The target was [ribosomal protein bS18]-alanine N-acetyltransferase from Clostridia.

Target sequence: MKTEIFPMGEEHLDSLAELEKICFSQPWSRQALADELENDSAFFFVAETDGEVSGYVGLIITAGQSYITNIAVFPKFRRMGIAKMLFERLFSIAEKCDLEFISLEVRPSNYNAISLYKSLGFEEIGLRKRFYRNPTEDALIMTKTFWRNGIYE

Starting minibinder sequence: MLSHPEKIEEVLEKVVEKYNKKYNKDFLVDLAGDHNKQAIKFIKEEYKKEGIKVHVVKMEGGAYVIFIFEDGKKFRVFINADGDDVSDVEEI

Predicted structure:
């Protein structure tokens, strides 16, 4: 099986809207995804495995900092390293843009995602009360910090 | 003399009052919701009067509001999607 990472395009939107409905209790609409195509602060990437959309990640960069808005992998493509590949693309962007951090939210009950994020260097930094619905749950805030060391002398 | 967090809170209170009166809406719900363009434009204009830049990041459960002062210091608050909780001001 071969997986490649592409910038999100209009051709991906139907598949990503389906993925949102599968993965999230408050899914983004197709229109909300489409709006990000015209958002200059948005960096959305799609994984394609053997020609099928297999997952994606959304990143907003602002003020030298960044926030993951969405990350998901279709169930049949899970445990194949696709999420790690998506994160590695974001880490490349963080280096190129000299970002201070990448931040994300995750259900505290999602132990597998938290374990993955910790292995990628994210740390727990706090909670957002009643962030999630159906069921209601706080969000765990996890952040990966990038240290400045004067590389651009 | 107000600290940066106190200044953010003072202006935010005025933004909420002015917006709600002007539009007969709920600013916090609008800003954290799916159709937040009017609320974003409004808060950016009000903080600009104070020399403070504002960015808004919409999340599944609400919105981050990021404040950048002229001295380069940055702060954020989080407003949940129901508009009934605003986090403490966090320096970032």
């Amino acid at each position: 099986m071969k997986t490649e990472i592409f910038p999100m395009g209009e051709e991906h939107l139907d598949s990503l809207a389906e993925l949102e409905k599968i993965c999230f209790s408050q899914p983004w609409s197709r229109q909300a995804l489409a709006d990000e195509l015209e958002n200059d602060s948005a960096f959305f990437f799609v994984a394609e495995t053997d020609g099928e959309v297999s997952g994606y990640v959304g990143l907003i960069i602002t003020a030298g900092q960044s926030y993951i808005t969405n990350i998901a992998v279709f169930p049949k493509f899970r445990r194949m390293g696709i999420a790690k590949m998506l994160f590695e693309r974001l880490f490349s962007i963080a280096e190129k843009c000299d970002l201070e951090f990448i931040s994300l939210e995750v259900r505290p009950s999602n132990y597998n995602a938290i374990s993955l994020y910790k292995s990628l260097g994210f740390e727990e930094i706090g909670l957002r009360k009643r962030f999630y619905r159906n069921p209601t749950e706080d969000a765990l805030i996890m952040t990966k910090t990038f240290w400045r060391n004067g590389i651009y002398e | 003399m107000l600290s940066h967090p106190e200044k953010i809170e003072e202006v935010l209170e005025k933004v909420v009052e002015k917006y709600n009166k002007k539009y007969n809406k709920d600013f916090l719900v609008d800003l954290a919701g799916d159709h937040n363009k009017q609320a974003i434009k409004f808060i950016k204009e009000e903080y600009k009067k104070e020399g403070i830049k504002v960015h808004v990041v919409k999340m599944e459960g609400g919105a981050y509001v990021i404040f950048i002062f002229e001295d380069g210091k940055k702060f954020r608050v989080f407003i949940n999607a129901d508009g009934d909780d605003v986090s403490d001001v966090e320096e970032i």

All structures and binding effects described here were computed, and none was measured.

The first variant changed the binder's arginine 76 to valine and aspartate 85 to leucine, and the modelled interface deteriorated sharply. In the starting design, Arg76 on the third strand hydrogen-bonded to target Tyr67, despite lying near the like charge of target Arg128, while the loop residue Asp85 only grazed target Arg130. The variant could not be placed reliably on the target. Valine cannot supply that hydrogen bond, which may have mattered, but neither change was tested alone. The starting sequence remained the working design.

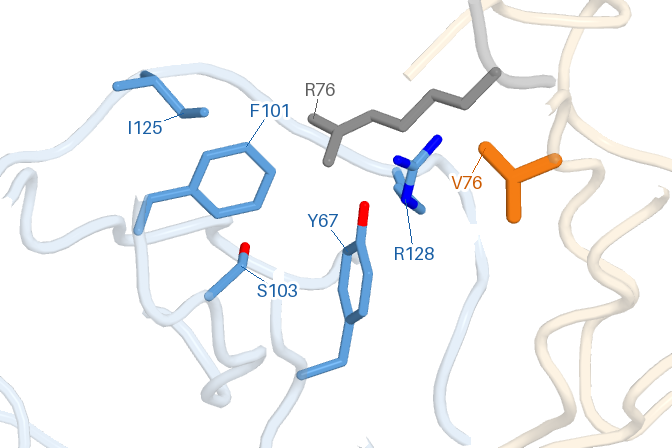
Arginine 76 to valine, with the old side chain in gray, the new one in orange and target residues, including Tyr67 and Arg128, in blue. Throughout, dashed lines are the polar contacts of just the one model drawn; the text follows the consensus of the predictions, so the two can differ.

Changing tyrosine 64 to tryptophan and lysine 74 to valine was predicted to be severely damaging. Binder Tyr64, on the second strand, had rested against target Tyr67, Glu105 and Arg128 and hydrogen-bonded to the glutamate and arginine. Binder Lys74 had bonded to the backbone of target Ala63 and paired with target Glu100. No dependable complex emerged. Tryptophan is bulkier than tyrosine and lacks its hydroxyl, and valine has no amine, so either change could have removed a polar anchor.

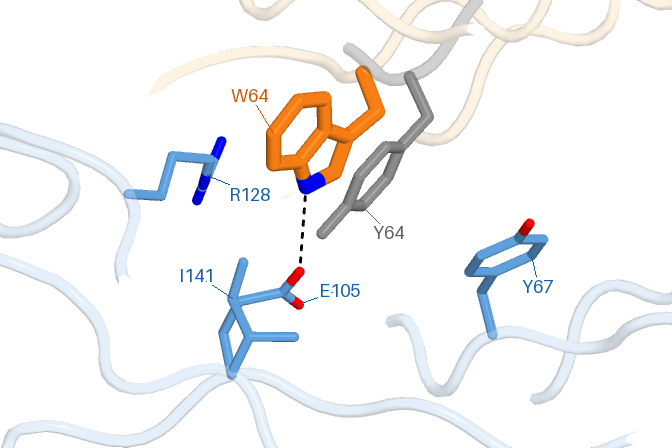
Tyrosine 64 to tryptophan beside target Tyr67, Glu105 and Arg128.

With isoleucine 68 to leucine and lysine 74 to asparagine, the modelled interface deteriorated. Binder Leu68 sat against target Ala63 as isoleucine had. The shorter Asn74 on the third strand hardly reached that alanine, losing both the backbone hydrogen bond and the salt bridge to target Glu100. Lost reach seemed the likelier cause, and gains elsewhere, including binder Lys58 against target Trp28, did not rescue the variant.

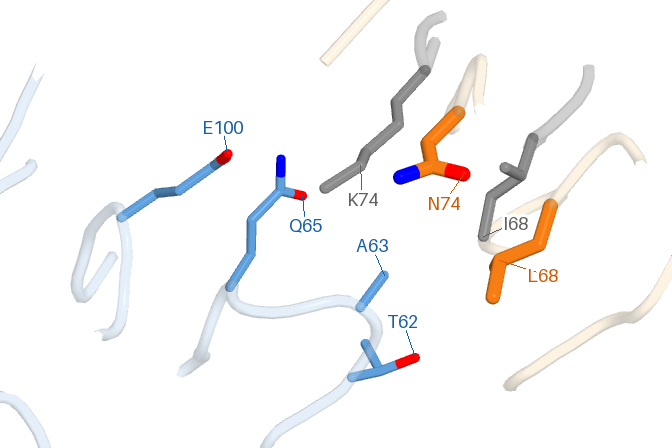
Lysine 74 to asparagine and isoleucine 68 to leucine near target Ala63 and Glu100.

The pairing of tyrosine 64 to valine with isoleucine 92 to tyrosine was predicted to be highly damaging. Ile92, at the binder's C terminus, had touched target Gln65. The variant's position was too uncertain to show new contacts, but a small, branched valine could hardly reproduce the ring packing of binder Tyr64 or its hydrogen bonds to target Glu105 and Arg128. A cost from the larger terminal residue was also possible.

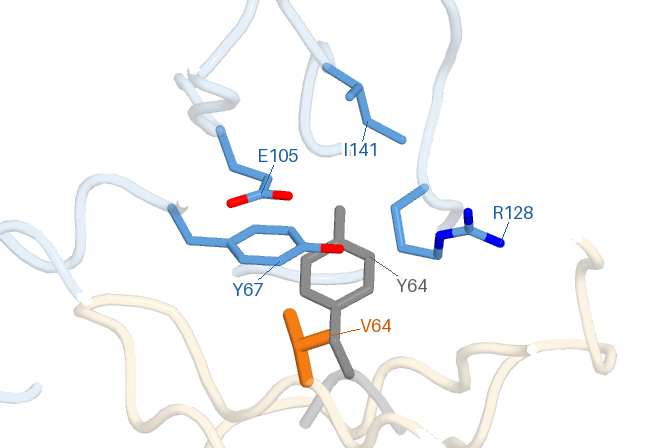
Tyrosine 64 to valine, with target Tyr67, Glu105, Arg128 and Ile141.

Next came methionine 59 to asparagine and arginine 76 to tyrosine, and the modelled interface deteriorated greatly. Met59, on the binder's first strand, had lain against target Thr69 and Phe131, a setting suited to a flexible, nonpolar side chain. Asparagine is shorter and polar, while the other change replaced the arginine that bonded to target Tyr67. With no trustworthy arrangement of the chains, both remained possible explanations.

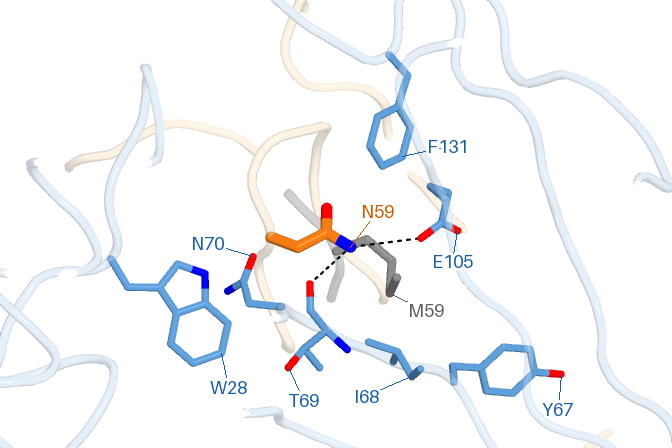
Methionine 59 to asparagine among target Tyr67, Thr69 and Phe131.

A variant carrying histidine 55 to aspartate and alanine 63 to valine was predicted to be tolerated, with no clear gain or loss. On the first strand, binder Asp55 kept the histidine's packing and hydrogen bond with target Thr62, suggesting that another polar group could do the same job. Binder position 63 had no lasting target contact in either form. Elsewhere, binder Lys58 met target Trp28 and Ala32, and binder Asp34 bonded to target Ser29, while the salt bridge from binder Lys74 to target Glu100 disappeared. The changes were not kept.

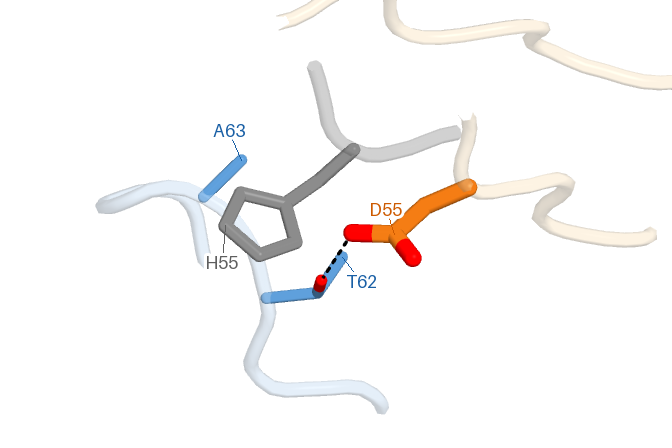
Histidine 55 to aspartate next to target Thr62 and Ala63.

Changing histidine 55 to tyrosine and glycine 61 to alanine made the modelled interface deteriorate. Binder Tyr55 still touched target Thr62 but no longer hydrogen-bonded to it. In the loop after the first strand, Ala61 pressed against target Phe131 and Tyr132, where glycine had only brushed the phenylalanine. Meanwhile, binder Met59 lost target Phe131, and binder Asp84 lost its salt bridge to target Arg130. The added methyl group may have displaced useful packing, although its effect could not be separated from the missing hydrogen bond.

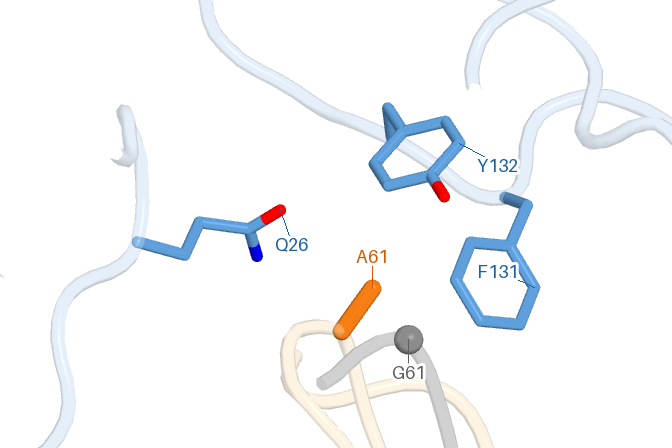
Glycine 61 to alanine facing target Gln26, Phe131 and Tyr132.

Valine 57 to isoleucine together with lysine 58 to arginine left the modelled interface about as good as before. Both sat on the binder's first strand. Ile57 preserved the hydrophobic contact with target Ile60 and Tyr67, and Arg58 lay against target Trp28 and Ala32, where lysine had made little contact. However, binder Asp84 and Glu90 lost their salt bridges to target Arg130 and Arg128, respectively. The gains and losses may have cancelled, and the working design stayed as it was.

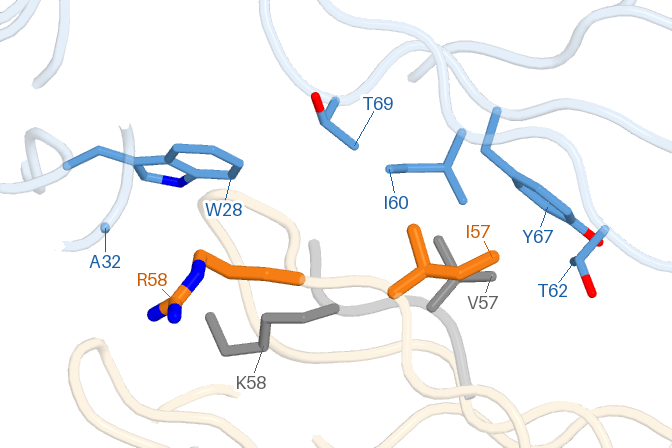
Valine 57 to isoleucine and lysine 58 to arginine, with target Trp28, Ala32, Ile60 and Tyr67.

The combination of methionine 59 to glycine and glutamate 90 to lysine was predicted to be very damaging. Glycine removed the side chain that had contacted target Thr69 and Phe131, and it also tends to destabilize strands. Lysine reversed the charge of a binder loop residue that had paired with target Arg128. Lost packing and charge repulsion were both plausible, but no convincing complex was available to check either.

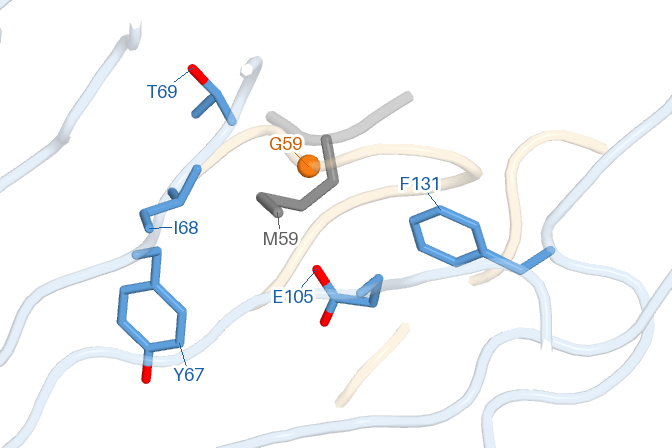
Methionine 59 to glycine near target Thr69 and Phe131, with the variant superimposed on the working design's pose.

After glycine 61 to tyrosine and isoleucine 66 to leucine, the modelled interface deteriorated. Binder Tyr61 spread across target Phe24, Gln26, Phe131 and Tyr132 and bonded to the backbone of target Ser25, while Leu66 on the second strand retained contact with target Tyr67. Yet binder Met59 again lost target Phe131, and binder Glu60 left target Gln26 and Tyr132, bonding to target Asn70 near the like charge of target Glu20. The large ring appeared to win its contacts at its neighbours' expense.

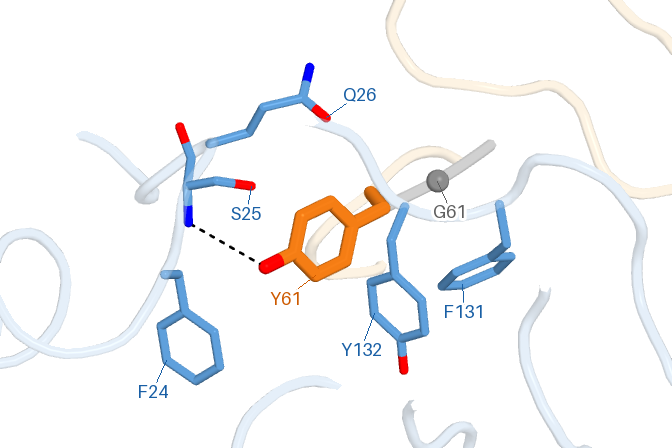
Glycine 61 to tyrosine among target Phe24, Ser25, Gln26, Phe131 and Tyr132.

Glutamate 60 to phenylalanine, made alongside phenylalanine 78 to methionine, was predicted to be damaging. In the binder loop, Phe60 kept target Tyr132 and exchanged target Gln26 for Phe24. On the third strand, Met78 kept target Arg128 but lost the contact its aromatic predecessor had made with target Phe131. The binder also shifted, separating its Met59 from target Phe131 and breaking the hydrogen bond between its Tyr64 and target Arg128. A flat ring at position 78 may have helped hold that region in place.

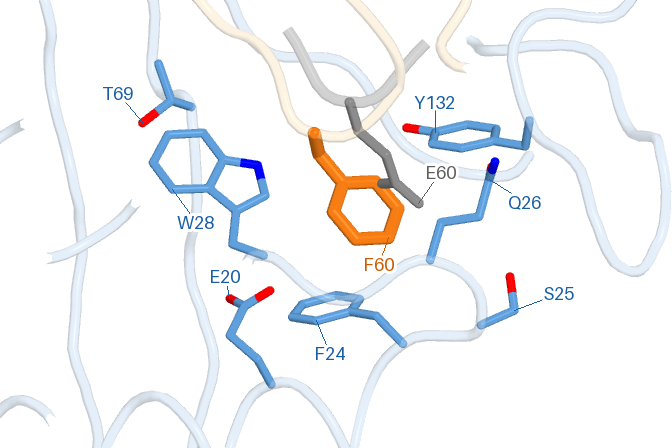
Glutamate 60 to phenylalanine near target Phe24, Gln26 and Tyr132.

The next variant combined glutamate 60 to leucine with isoleucine 68 to tryptophan, and the modelled interface deteriorated. Binder Leu60 retained target Gln26 and Tyr132 and added target Phe131, while binder Trp68 lay against target Ala63 as isoleucine had. No contact was lost, so the contacts did not explain the result.

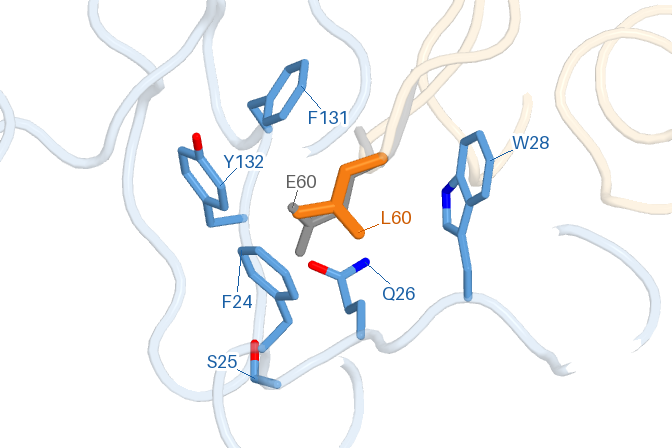
Glutamate 60 to leucine beside target Gln26, Phe131 and Tyr132.

Changing methionine 59 to valine and isoleucine 66 to leucine was predicted to be severely damaging. The original residues had contacted target Thr69 and Phe131, and target Tyr67, respectively, but the variant found no well-defined position. Binder Leu66 had kept its contact in an earlier variant, which pointed tentatively to position 59. Valine is nonpolar and suits strands, so methionine's length and flexibility may have been what was missing.

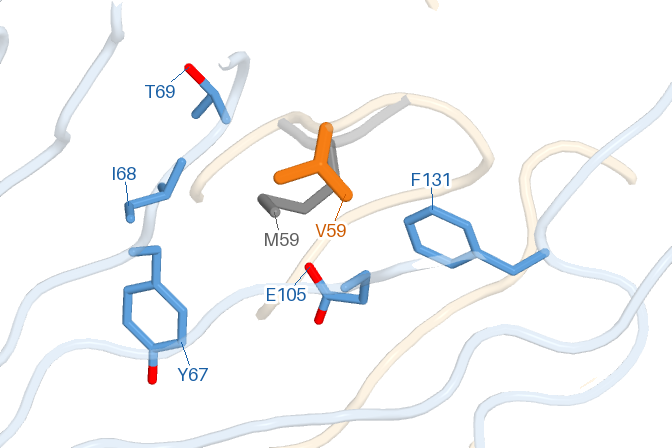
Methionine 59 to valine near target Thr69 and Phe131, with the variant overlaid on the working design's pose.

With methionine 59 to tyrosine and tyrosine 64 to asparagine, the modelled interface deteriorated steeply. A rigid ring replaced the flexible chain beside target Thr69 and Phe131, and a short amide replaced the ring that had reached target Tyr67, Glu105 and Arg128. The resulting complex was too uncertain to interpret. Crowding at one site or a gap at the other could have been responsible.

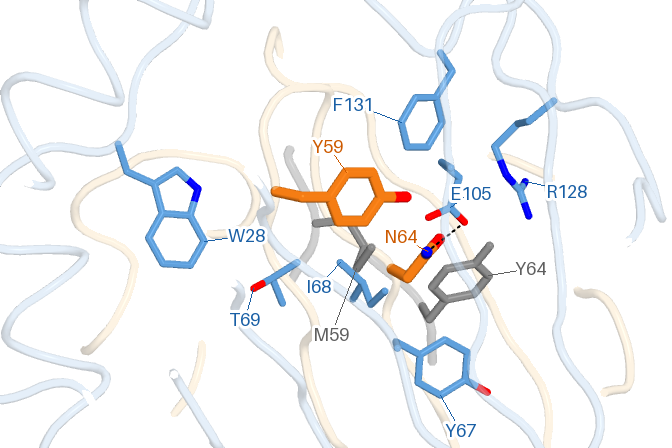
Methionine 59 to tyrosine and tyrosine 64 to asparagine, with target Tyr67, Thr69, Glu105, Arg128 and Phe131.

Aspartate 34 to asparagine, together with isoleucine 68 to valine, was predicted to be advantageous. Position 34, in the binder's second helix, had no persistent target contact before or after, and the smaller Val68 on the second strand only skimmed target Ala63. The gains lay elsewhere: binder His55 now touched that alanine, and binder Lys58 rested on target Trp28 and bonded to the backbone of target Ala32. Binder Ile66 lost target Tyr67, and binder Lys74 lost its salt bridge to target Glu100. Less bulk or less negative charge may have let the binder settle differently. Both changes were carried into the new working design.

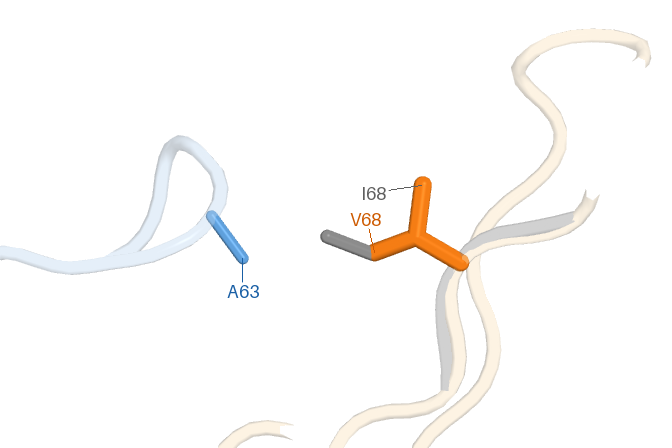
Isoleucine 68 to valine beside target Ala63, with the previous binder superimposed on the new pose.

On that background, lysine 22 to glutamate and glycine 61 to asparagine made the modelled interface deteriorate. Position 22, in the binder's first helix, made no sustained target contact with either charge. Binder Asn61 leaned on target Phe131 and Tyr132, where glycine had lightly touched target Gln26 and Phe131. As with alanine and tyrosine, a side chain here added contact in a poorer variant. The loop may have needed glycine's small size or backbone freedom, although an effect of the charge reversal could not be excluded.

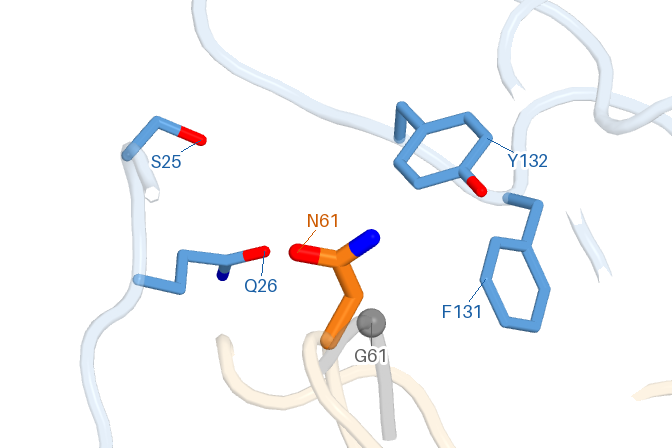
Glycine 61 to asparagine facing target Gln26, Phe131 and Tyr132.

A variant with isoleucine 66 to tyrosine and lysine 74 to methionine was predicted to be highly damaging. In the working design, binder Ile66 lay against target Ala63 and Gln65, and binder Lys74 touched that alanine and hydrogen-bonded to its backbone. No reliable placement was obtained for the variant. Methionine offers much of lysine's length without its hydrogen-bond donor, and tyrosine may have been too large for the neighbouring space.

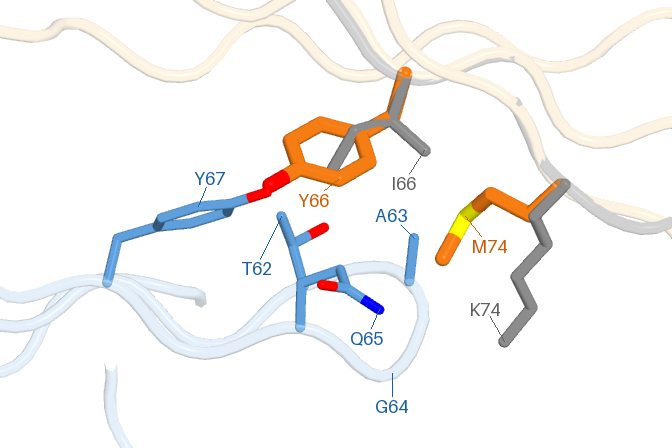
Lysine 74 to methionine and isoleucine 66 to tyrosine near target Ala63 and Gln65, with the variant overlaid on the working design's pose.

With glutamate 60 to glutamine and glutamate 70 to proline, the modelled interface improved. Binder Glu60 had contacted target Phe24, Gln26 and Tyr132 and bonded to the backbone of target Ser25. Gln60 kept the phenylalanine contact and instead hydrogen-bonded to target Glu20. A neutral amide can donate a hydrogen bond to a carboxylate that would repel glutamate, which offered a plausible explanation. Binder position 70 had no regular target contact in either form, though proline might have contributed by stiffening its loop. Both changes were kept.

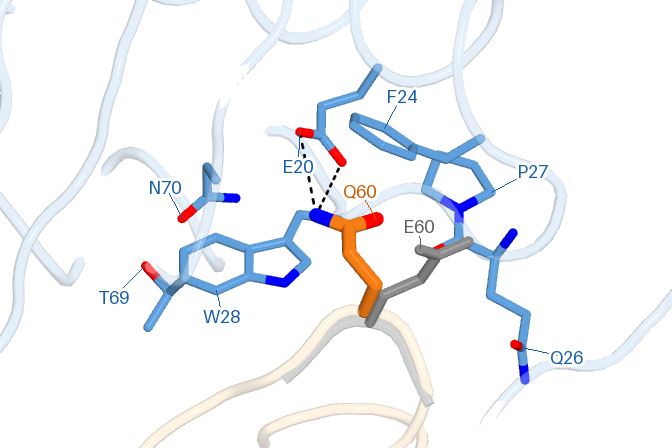
Glutamate 60 to glutamine near target Glu20, Phe24 and Gln26.

This variant was the best design overall, with a confidently modelled interface that was greatly improved over the start. It carried aspartate 34 to asparagine, glutamate 60 to glutamine, isoleucine 68 to valine and glutamate 70 to proline.

Final sequence: MLSHPEKIEEVLEKVVEKYNKKYNKDFLVDLAGNHNKQAIKFIKEEYKKEGIKVHVVKMQGGAYVIFVFPDGKKFRVFINADGDDVSDVEEI

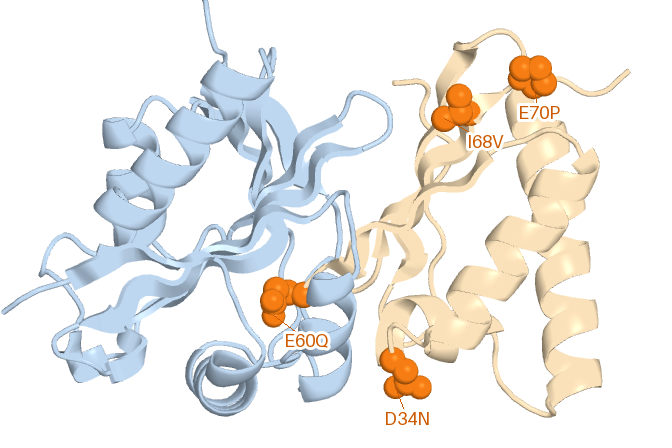
The whole final complex, with the target in pale blue, the binder in pale orange and side chains that differ from the start as orange spheres.

Taken together, the predictions favored a binder whose strands combined nonpolar packing with well-placed polar groups. Since changes always came in pairs, the preferences at single positions remained inferences. At the centre, they were a long, flexible methionine at binder position 59 against target Thr69 and Phe131, and a tyrosine at 64 bonding to target Glu105 and Arg128. Every variant that replaced either was predicted to be severely damaging. Around them, the models favored a branched aliphatic residue at 57 for target Ile60 and Tyr67, an aromatic ring at 78 for target Arg128 and Phe131, and modest aliphatic side chains at 66 and 68.

The favored polar residues on the binder were a hydrogen-bonding histidine or aspartate at 55 for target Thr62, a long basic side chain at 58 for target Trp28, and glutamine at 60 for target Glu20. In the final model, binder Lys58 also paired with target Glu36. Binder Lys74 reached the backbone of target Ala63, although its salt bridge appeared dispensable, and binder Arg76 bonded to target Tyr67. Acidic loop residues met the target's arginines, with binder Asp82 and Asp84 facing Arg133, Asp85 facing Arg130 and Glu90 facing Arg128.

The predictions argued against adding a side chain at binder position 61, placing a hydrophobic residue at 60, removing the long hydrogen-bond donors at 74 and 76, or reversing the charge at 90. Extra contact alone was a poor guide, and the favored designs kept the central packing intact while making small adjustments around it.